Mutating a minibinder against TsaE

The target is TsaE, a tRNA threonylcarbamoyladenosine biosynthesis protein from Pseudomonadota: MVHSPDVTAVFSLPDEAATQLLGETLAPLLQPGLVIFLEGDLGAGKTTLSRAMIRALGHRGSVKSPTYSLVEVYVISSLYLYHFDFYRFESPEEFFDAGFDEYFNDSAICLVEWPERAQGCLPPPDLRLRLHHAGLGRILEAVADTPQGQACLNALIPAMGADNSSDTPAPR

The starting binder has 66 residues: SIFQVLIIKNPEELSDESLEKLIKKLDKKEEIFKKNLNKDIFEVLKEIIEKQKKKIREILEKRKKQ

Predicted structure:
């Protein structure tokens, strides 16, 4: 197992507006080439977060659900963003026949809902965003698995208005 | 409002002493959350904290086998 950066940040999101704000804050921090997994049960807020990010990047039209098409493509100025939803995903053959492996490249951002349904087909993520139901609100567990994901998450923390101090003692 | 609950950076880079201190800090956070948060929120945070503690203990155990 290769040694990898590992940053975890956990936020309490009291309502849908908080989920939208997090997406709006994260969007300008994204870089081409990022693979972002959006995890959580039905209604946890994955689509709310995806729409917020897509709109904040500058998309002005409707944001259609990719449930049946498996992907929706957004071209925002010079940025390509692919929004996947694998909830109804049936086979790896469909993935490769559609050429989805080529969508994961250095020029694009990939937002992937229900990545667990497409295990074996997907590259490893840079950032995993896990949304948990918590009463009327949500808990977001953000995990950065690569240096690129860590750079993004480390920028998100102060941008959310949080104290820059971590719970982790400083390394020596 | 949005609330920062927990931030853990590169625990594998910490000394054994720092890892033990981190476990104690997580125990204290869990106790505070149990006292002050409603049950639905606490149960989610407890699961996350316990997962992080397990990960830290696995780092410590791997180091003992070296």
């Amino acid at each position: 197992m290769v040694h990898s950066p590992d940053v975890t940040a956990v936020f309490s999101l009291p309502d849908e507006a908080a989920t939208q704000l997090l997406g709006e804050t994260l969007a300008p921090l994204l870089q081409p080439g990022l693979v972002i997994f959006l995890e959580g049960d039905l209604g946890a807020g994955k689509t709310t977060l995806s729409r917020a990010m897509i709109r904040a990047l500058g998309h002005r039209g409707s944001v259609k659900s990719p449930t049946y098409s498996l992907v929706e493509v957004y071209v925002i100025s010079s940025l390509y963003l692919y929004h996947f939803d694998f909830y109804r995903f049936e086979s790896p053959e469909e993935f490769f026949d559609a050429g989805f492996d080529e969508y994961f490249n250095d020029s694009a951002i990939c937002l992937v809902e229900w990545p667990e349904r497409a295990q074996g087909c997907l590259p490893p993520p840079d950032l995993r965003l896990r949304l948990h139901h918590a009463g009327l609100g949500r808990i977001l567990e953000a995990v950065a698995d690569t240096p690129q994901g860590q750079a993004c998450l480390n920028a998100l923390i102060p941008a959310m208005g949080a104290d820059n101090s971590s719970d982790t003692p400083a390394p020596r | 409002s949005i609330f920062q609950v927990l931030i853990i950076k590169n625990p594998e880079e910490l000394s054994d002493e720092s890892l033990e201190k981190l476990i104690k800090k997580l125990d204290k956070k869990e106790e505070i959350f149990k006292k002050n948060l409603n049950k639905d929120i606490f149960e989610v945070l407890k699961e996350i904290i316990e997962k992080q503690k397990k990960k830290i203990r696995e780092i410590l155990e791997k180091r003992k086998k070296q």

The site centres on an exposed target strand, where Thr8, Val10 and Ser12 pair with the binder's strand through backbone hydrogen bonds. Binder Ile2 rests in a hydrophobic patch beside it. The binder's first helix meets the target's tail near Asp167, and its second covers the target's sheet near Ile139. All structures and outcomes here are computed, not measured. Each variant mutates the best binder so far, called the incumbent.

The first variant puts serine in place of Lys9, which lies against target Val7 and hydrogen-bonds to target Asn154 and Thr168. Under this mutation, predicted affinity goes down. Serine keeps only the backbone bond to Thr168, and is probably too short to cover Val7.

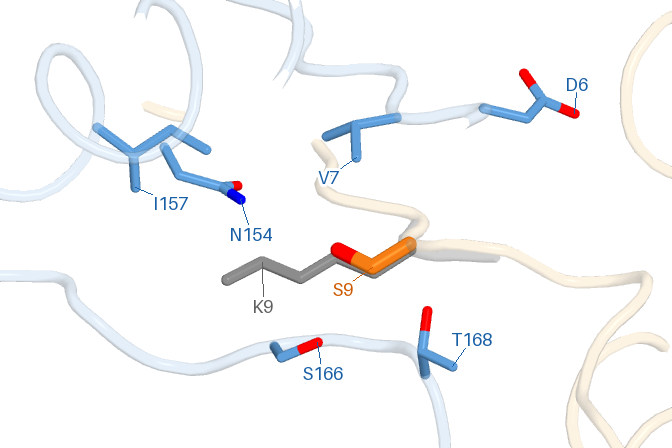
Serine (orange) in place of Lys9 (gray), with target residues including Val7, Asn154 and Thr168 in blue. The close-ups each come from a single predicted structure, whose polar contacts are dashed; a bond that most other predictions lack is treated as absent in the text.

Next come valine in place of Leu22, threonine in place of Ile48 and isoleucine in place of Lys55. Leu22 grazes target Asp167, Ile48 contacts target Val10 and Glu141, and Lys55 forms a salt bridge with target Asp6. This variant is predicted to bind far less tightly than the incumbent. In a different pose, Thr48 touches target Thr8 and hydrogen-bonds to Glu141, while the other new residues make no lasting contact. Lost hydrophobic cover and the lost salt bridge may both contribute.

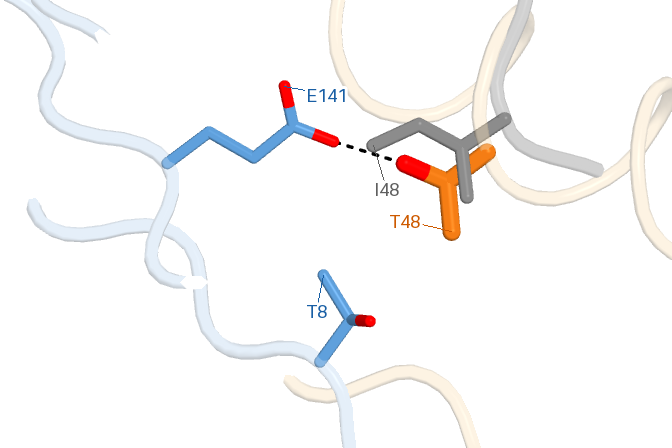
Threonine in place of Ile48 near target Thr8 and Glu141, with the old binder laid onto the new pose.

Lysine goes in place of Gln4, a strand residue resting on target Phe11 and Ala162. The binder is now expected to bind more readily, and becomes the incumbent. Lys4 only brushes these residues and target Val10 and Asp163, while binder Pro11 gains contact with target Asp6 and binder Lys9 loses its bond to target Asn154. The contacts offer no clear explanation, though a positive charge may suit the target's acidic tail.

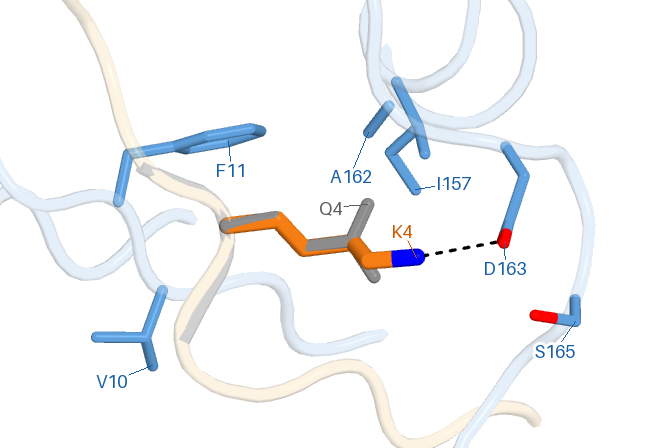
Lysine in place of Gln4, near target Phe11, Ala162 and Asp163.

Glutamate is tried in place of Leu22, which skims target Asp167 and Thr168 from the first helix. After this mutation, computed affinity is much lower. Glu22 holds no contact, and binder Ile7 loses its backbone bonds to Asp167. Repulsion between the carboxylates plausibly displaces the tail.

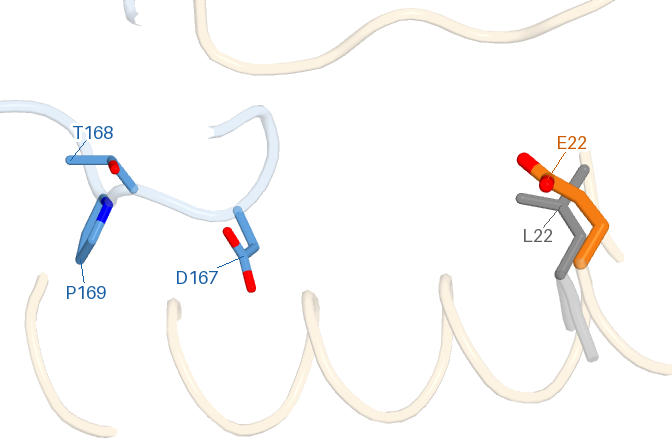
Glutamate in place of Leu22, near target Asp167, Thr168 and Pro169.

Another variant has tryptophan in place of both Ile8 and Ile41, and phenylalanine in place of Leu14. Ile8 pairs with target Thr8, Ile41 touches target Ala134, and Leu14 lies on target Thr168 and Pro169. Under these mutations, predicted affinity falls sharply. The rings all find partners, Trp8 around target Pro5 and Val7, but the pose shifts and position 8 loses its backbone pairing. Extra bulk apparently cannot make up for a disturbed strand.

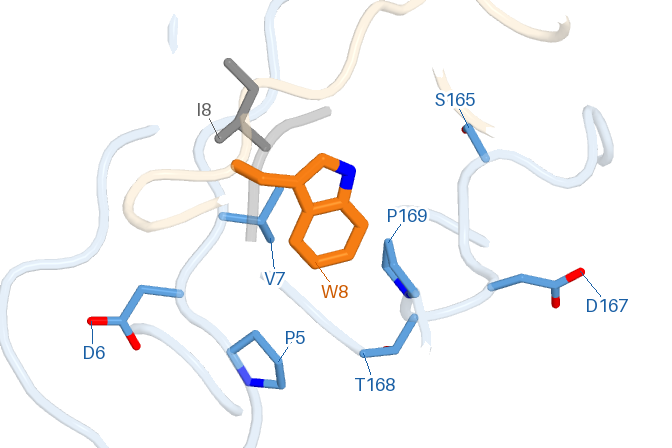
Tryptophan in place of Ile8, near target Pro5, Val7, Thr168 and Pro169.

Glutamate goes in place of Lys4, which lightly touches target Val10, Phe11, Ala162 and Asp163. This variant is modelled to bind less tightly than the incumbent. Glu4 rests on Phe11 and Ala162 much as glutamine did. Since lysine outperforms both, charge near Asp163 seems a likelier explanation than packing.

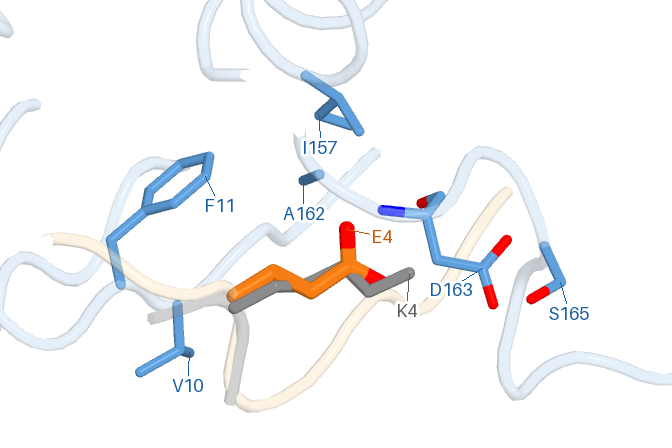
Glutamate in place of Lys4, near target Phe11, Ala162 and Asp163.

Threonine is tried in place of Ser15, a loop residue just reaching target Arg172. The binder is expected to bind about as before, so the incumbent stays. Thr15 has no lasting contact, which suggests that its extra methyl group lies outside the interface.

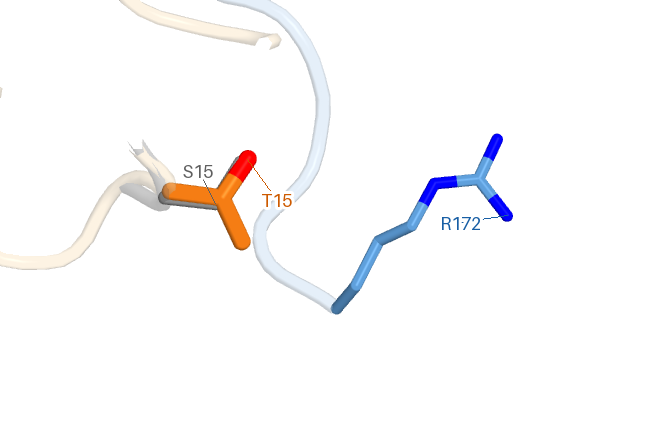
Threonine in place of Ser15, near target Arg172.

Phenylalanine in place of Ile2 comes with isoleucine in place of Leu6 and histidine in place of Pro11. Ile2 nestles among target Phe11, Leu13, Ala18, Leu21 and Met160, Leu6 pairs with target Val10, and Pro11 touches target Asp6. After these mutations, predicted affinity is much lower. The pose shifts, and although Ile6 preserves the pairing, Phe2 leaves the patch and His11 loses contact. The ring may fit poorly where isoleucine was buried, but its effect is not isolated.

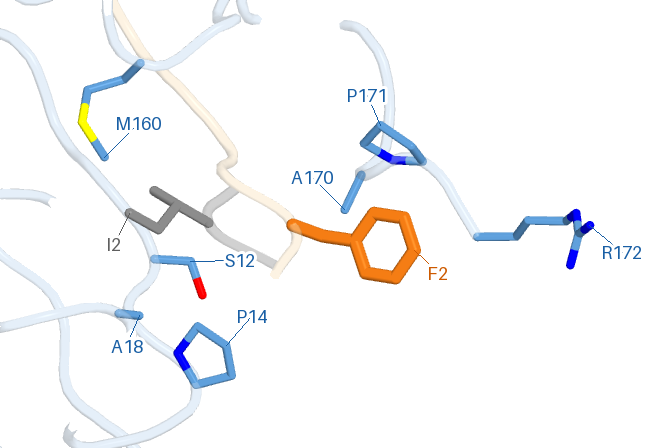
Phenylalanine in place of Ile2, with target Ser12, Ala18, Met160 and Ala170.

The next variant has arginine in place of Leu6, glutamate in place of Leu14 and leucine in place of Ile48. Leu6 and Ile48 both lean on target Val10, and Leu14 on target Thr168 and Pro169. Under these mutations, computed affinity goes down. In a shifted pose, Leu48 still reaches Val10 and Glu14 moves to target Pro5. Arg6 forms a salt bridge with target Asp163 but gives up pairing with Val10, possibly a poor exchange.

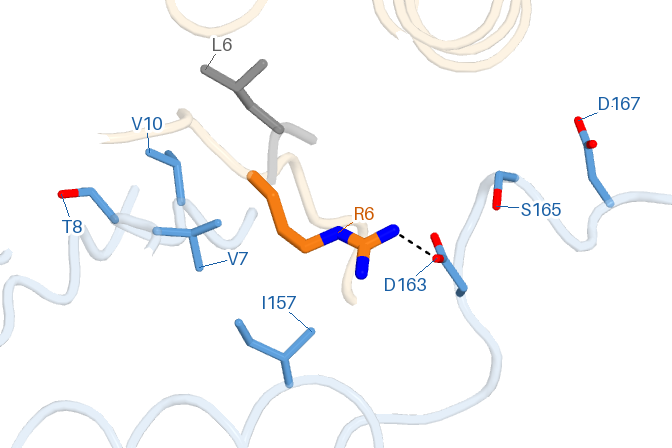
Arginine in place of Leu6, near target Val7, Val10 and Asp163.

Glutamine goes in place of Phe3, arginine in place of Lys9 and glutamate in place of Asn10. The old residues make backbone bonds to target Ser12, Thr168 and Asp6, respectively. This variant is predicted to bind less tightly than the incumbent. Gln3 keeps its pairing, but Arg9 only grazes the target and Glu10 bonds to target Ser4 and Pro5 instead. Binder Ile7 also releases target Asp167, so a rearranged loop may be responsible.

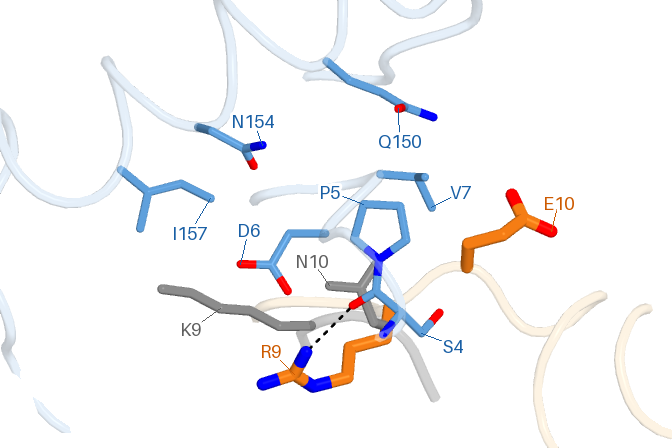
Arginine in place of Lys9 and glutamate in place of Asn10, near target Ser4, Pro5, Asp6 and Val7.

Lysine in place of Asn10 is combined with tyrosine in place of Leu22 and threonine in place of Lys25. Asn10 and Lys25 hydrogen-bond to the target backbone at Asp6 and Asp167, respectively, while Leu22 skims the tail. The binder is now expected to bind far less readily. Lys10 touches Asp6 without bonding, Tyr22 and Thr25 hold no contact, and binder Ile2 loses much of its patch. Removing polar anchors may let the whole binder slide.

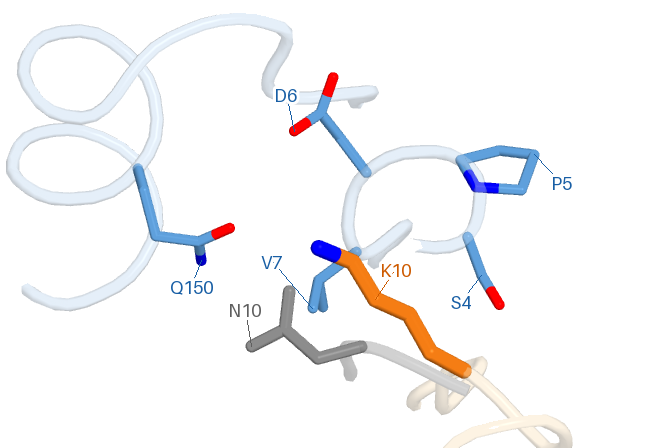
Lysine in place of Asn10, near target Pro5, Asp6 and Val7.

Next are tyrosine in place of Phe3, threonine in place of Ser15 and methionine in place of Leu45. Phe3 pairs with target Ser12, Ser15 brushes target Arg172, and Leu45 sits on target Ile139. After these mutations, predicted affinity is higher, and all three pass into the new incumbent. Tyr3 adds backbone bonding to Ser12, Thr15 has no lasting contact, and the flexible Met45 spans target Val10 and Ile139. The strand also shifts: binder Ile7 now pairs with target Thr8, and binder Leu6 trades its pairing with Val10 for packing against target Ala9 and Ile157. Thr15 alone was neutral, so the gain probably involves Tyr3, Met45 or both.

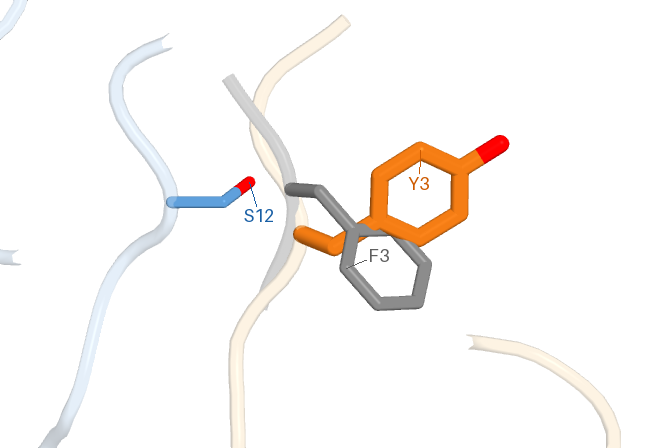
Tyrosine in place of Phe3, beside target Ser12.

Leucine goes in place of Lys25, methionine in place of Ile41 and alanine in place of Gln52. Lys25 bonds to the backbone of target Thr168, Ile41 touches target Ser12 and Pro14, and Gln52 has no regular partner. Under these mutations, modelled affinity drops steeply. Leu25 meets target Pro169, Met41 spreads to target Ala134 and Ile139, and Ala52 stays free. The pose shifts, and binder Lys4 takes over the Ser12 pairing from Tyr3. Losing the amine at position 25 or crowding the sheet could explain the slip.

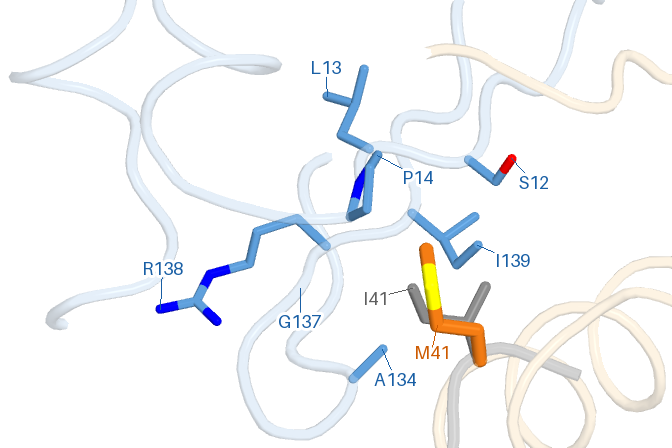
Methionine in place of Ile41, near target Ser12, Pro14, Ala134 and Ile139.

Phenylalanine is tried in place of Leu6, now surrounded by target Val7, Ala9, Ile157 and Asp167. This variant is predicted to bind far less tightly than the incumbent. Phe6 returns to pairing with target Val10, and binder Ile7 and Lys9 lose their pairing with target Thr8 and Asp6. The ring seems too large for leucine's niche, pushing the strand out of register.

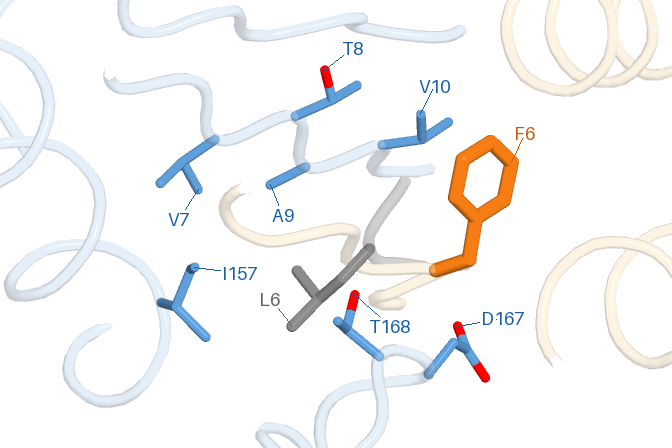
Phenylalanine in place of Leu6, near target Val7, Ala9, Val10 and Ile157.

Methionine in place of Tyr3 comes with leucine in place of Ile8 and arginine in place of Lys29. Tyr3 bonds to target Ser12, Ile8 contacts target Pro5 and Pro169, and Lys29 forms a salt bridge with target Asp167. The binder is now expected to bind much less readily. Met3 keeps only part of the Ser12 bonding, Arg29 touches Asp167 without the bridge, and Leu8 takes over pairing with target Thr8. The strand appears to revert to its earlier register, though no single mutation can be blamed.

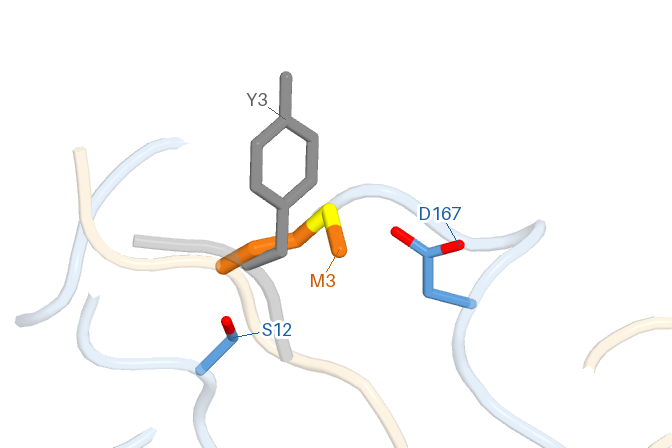
Methionine in place of Tyr3, with target Ser12 and Asp167.

Another variant has phenylalanine in place of Lys4, glutamate in place of Leu6 and isoleucine in place of Lys9. Lys4 now lies on target Phe11 and bonds to the target backbone at Ile157 and Met160, Leu6 fills its niche, and Lys9 contacts target Asp6, Val7 and Ala144. After these mutations, computed affinity is about the same, and the incumbent stays. Phe4 covers Phe11, Ile157 and Met160, Glu6 still touches Val7 and Ile157, and Ile9 retains Asp6 and Val7. New hydrophobic packing may offset the losses.

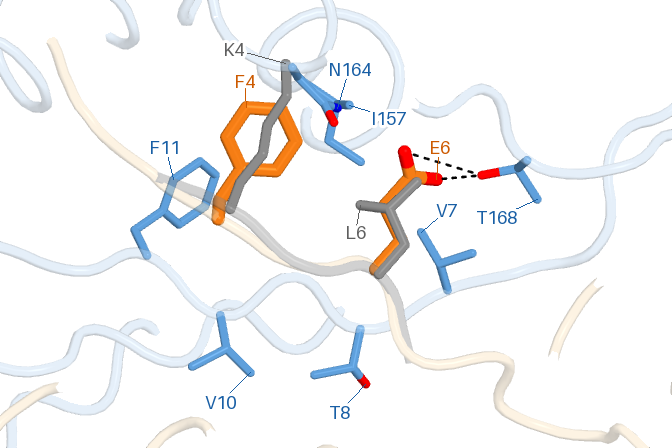
Phenylalanine in place of Lys4 and glutamate in place of Leu6, near target Val7, Phe11 and Ile157.

Lysine goes in place of Glu43, a residue of the second helix with no lasting target contact. Under this mutation, predicted affinity holds steady, and the incumbent is kept. Binder Lys4 loses its bond to target Ile157, but Lys43 finds no partner and is probably too distant for its charge to matter.

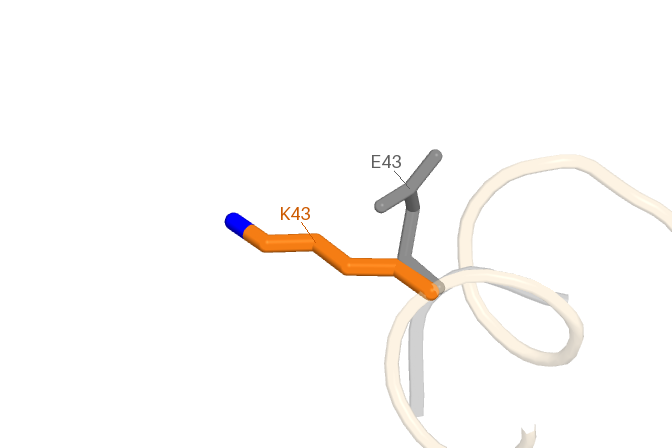
Lysine in place of Glu43, with no target residue close enough to draw.

Lysine is also tried in place of Glu13, a loop residue that stands clear of the target. This variant is predicted to bind about as tightly as the incumbent, and is not carried forward. Lys13 likewise stays clear, presumably facing solvent.

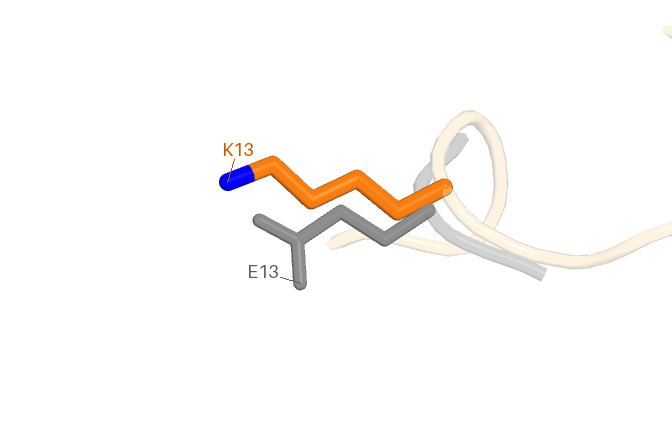
Lysine in place of Glu13, with no target residue close enough to draw.

The best design carries Tyr3, Lys4, Thr15 and Met45. Its interface is modelled with confidence, and it is predicted to bind more tightly than the start: SIYKVLIIKNPEELTDESLEKLIKKLDKKEEIFKKNLNKDIFEVMKEIIEKQKKKIREILEKRKKQ

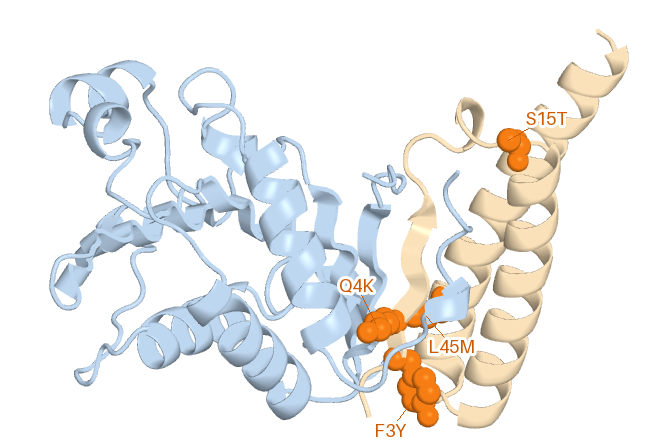
The final complex, with the target pale blue, the binder pale orange and the side chains that differ from the start as orange spheres.

The predictions favor a binder whose strand stays in register, with positions 3, 5, 7 and 9 pairing with target Ser12, Val10, Thr8 and Asp6. On the binder, they favor isoleucine at position 2 for the hydrophobic patch, a side chain of leucine's size at 6, and one at 9 large enough to cover target Val7. Position 4 does better with lysine than with glutamine or glutamate, although phenylalanine is tolerated alongside other mutations. Tyr3 and Met45 are favored in combination, with nonpolar residues at binder positions 44, 45 and 48 covering target Val10 and Ile139. Binder Lys25 and Lys29 hold the target's tail and seem worth keeping, though neither is tested alone.

The predictions disfavor glutamate at binder position 22, serine at 9 and phenylalanine at 6, and less certainly large rings at 2 and 8. The mutations tried alone at positions 13, 15 and 43 make little difference. Added contacts generally bring no predicted benefit when they cost the strand its pairing.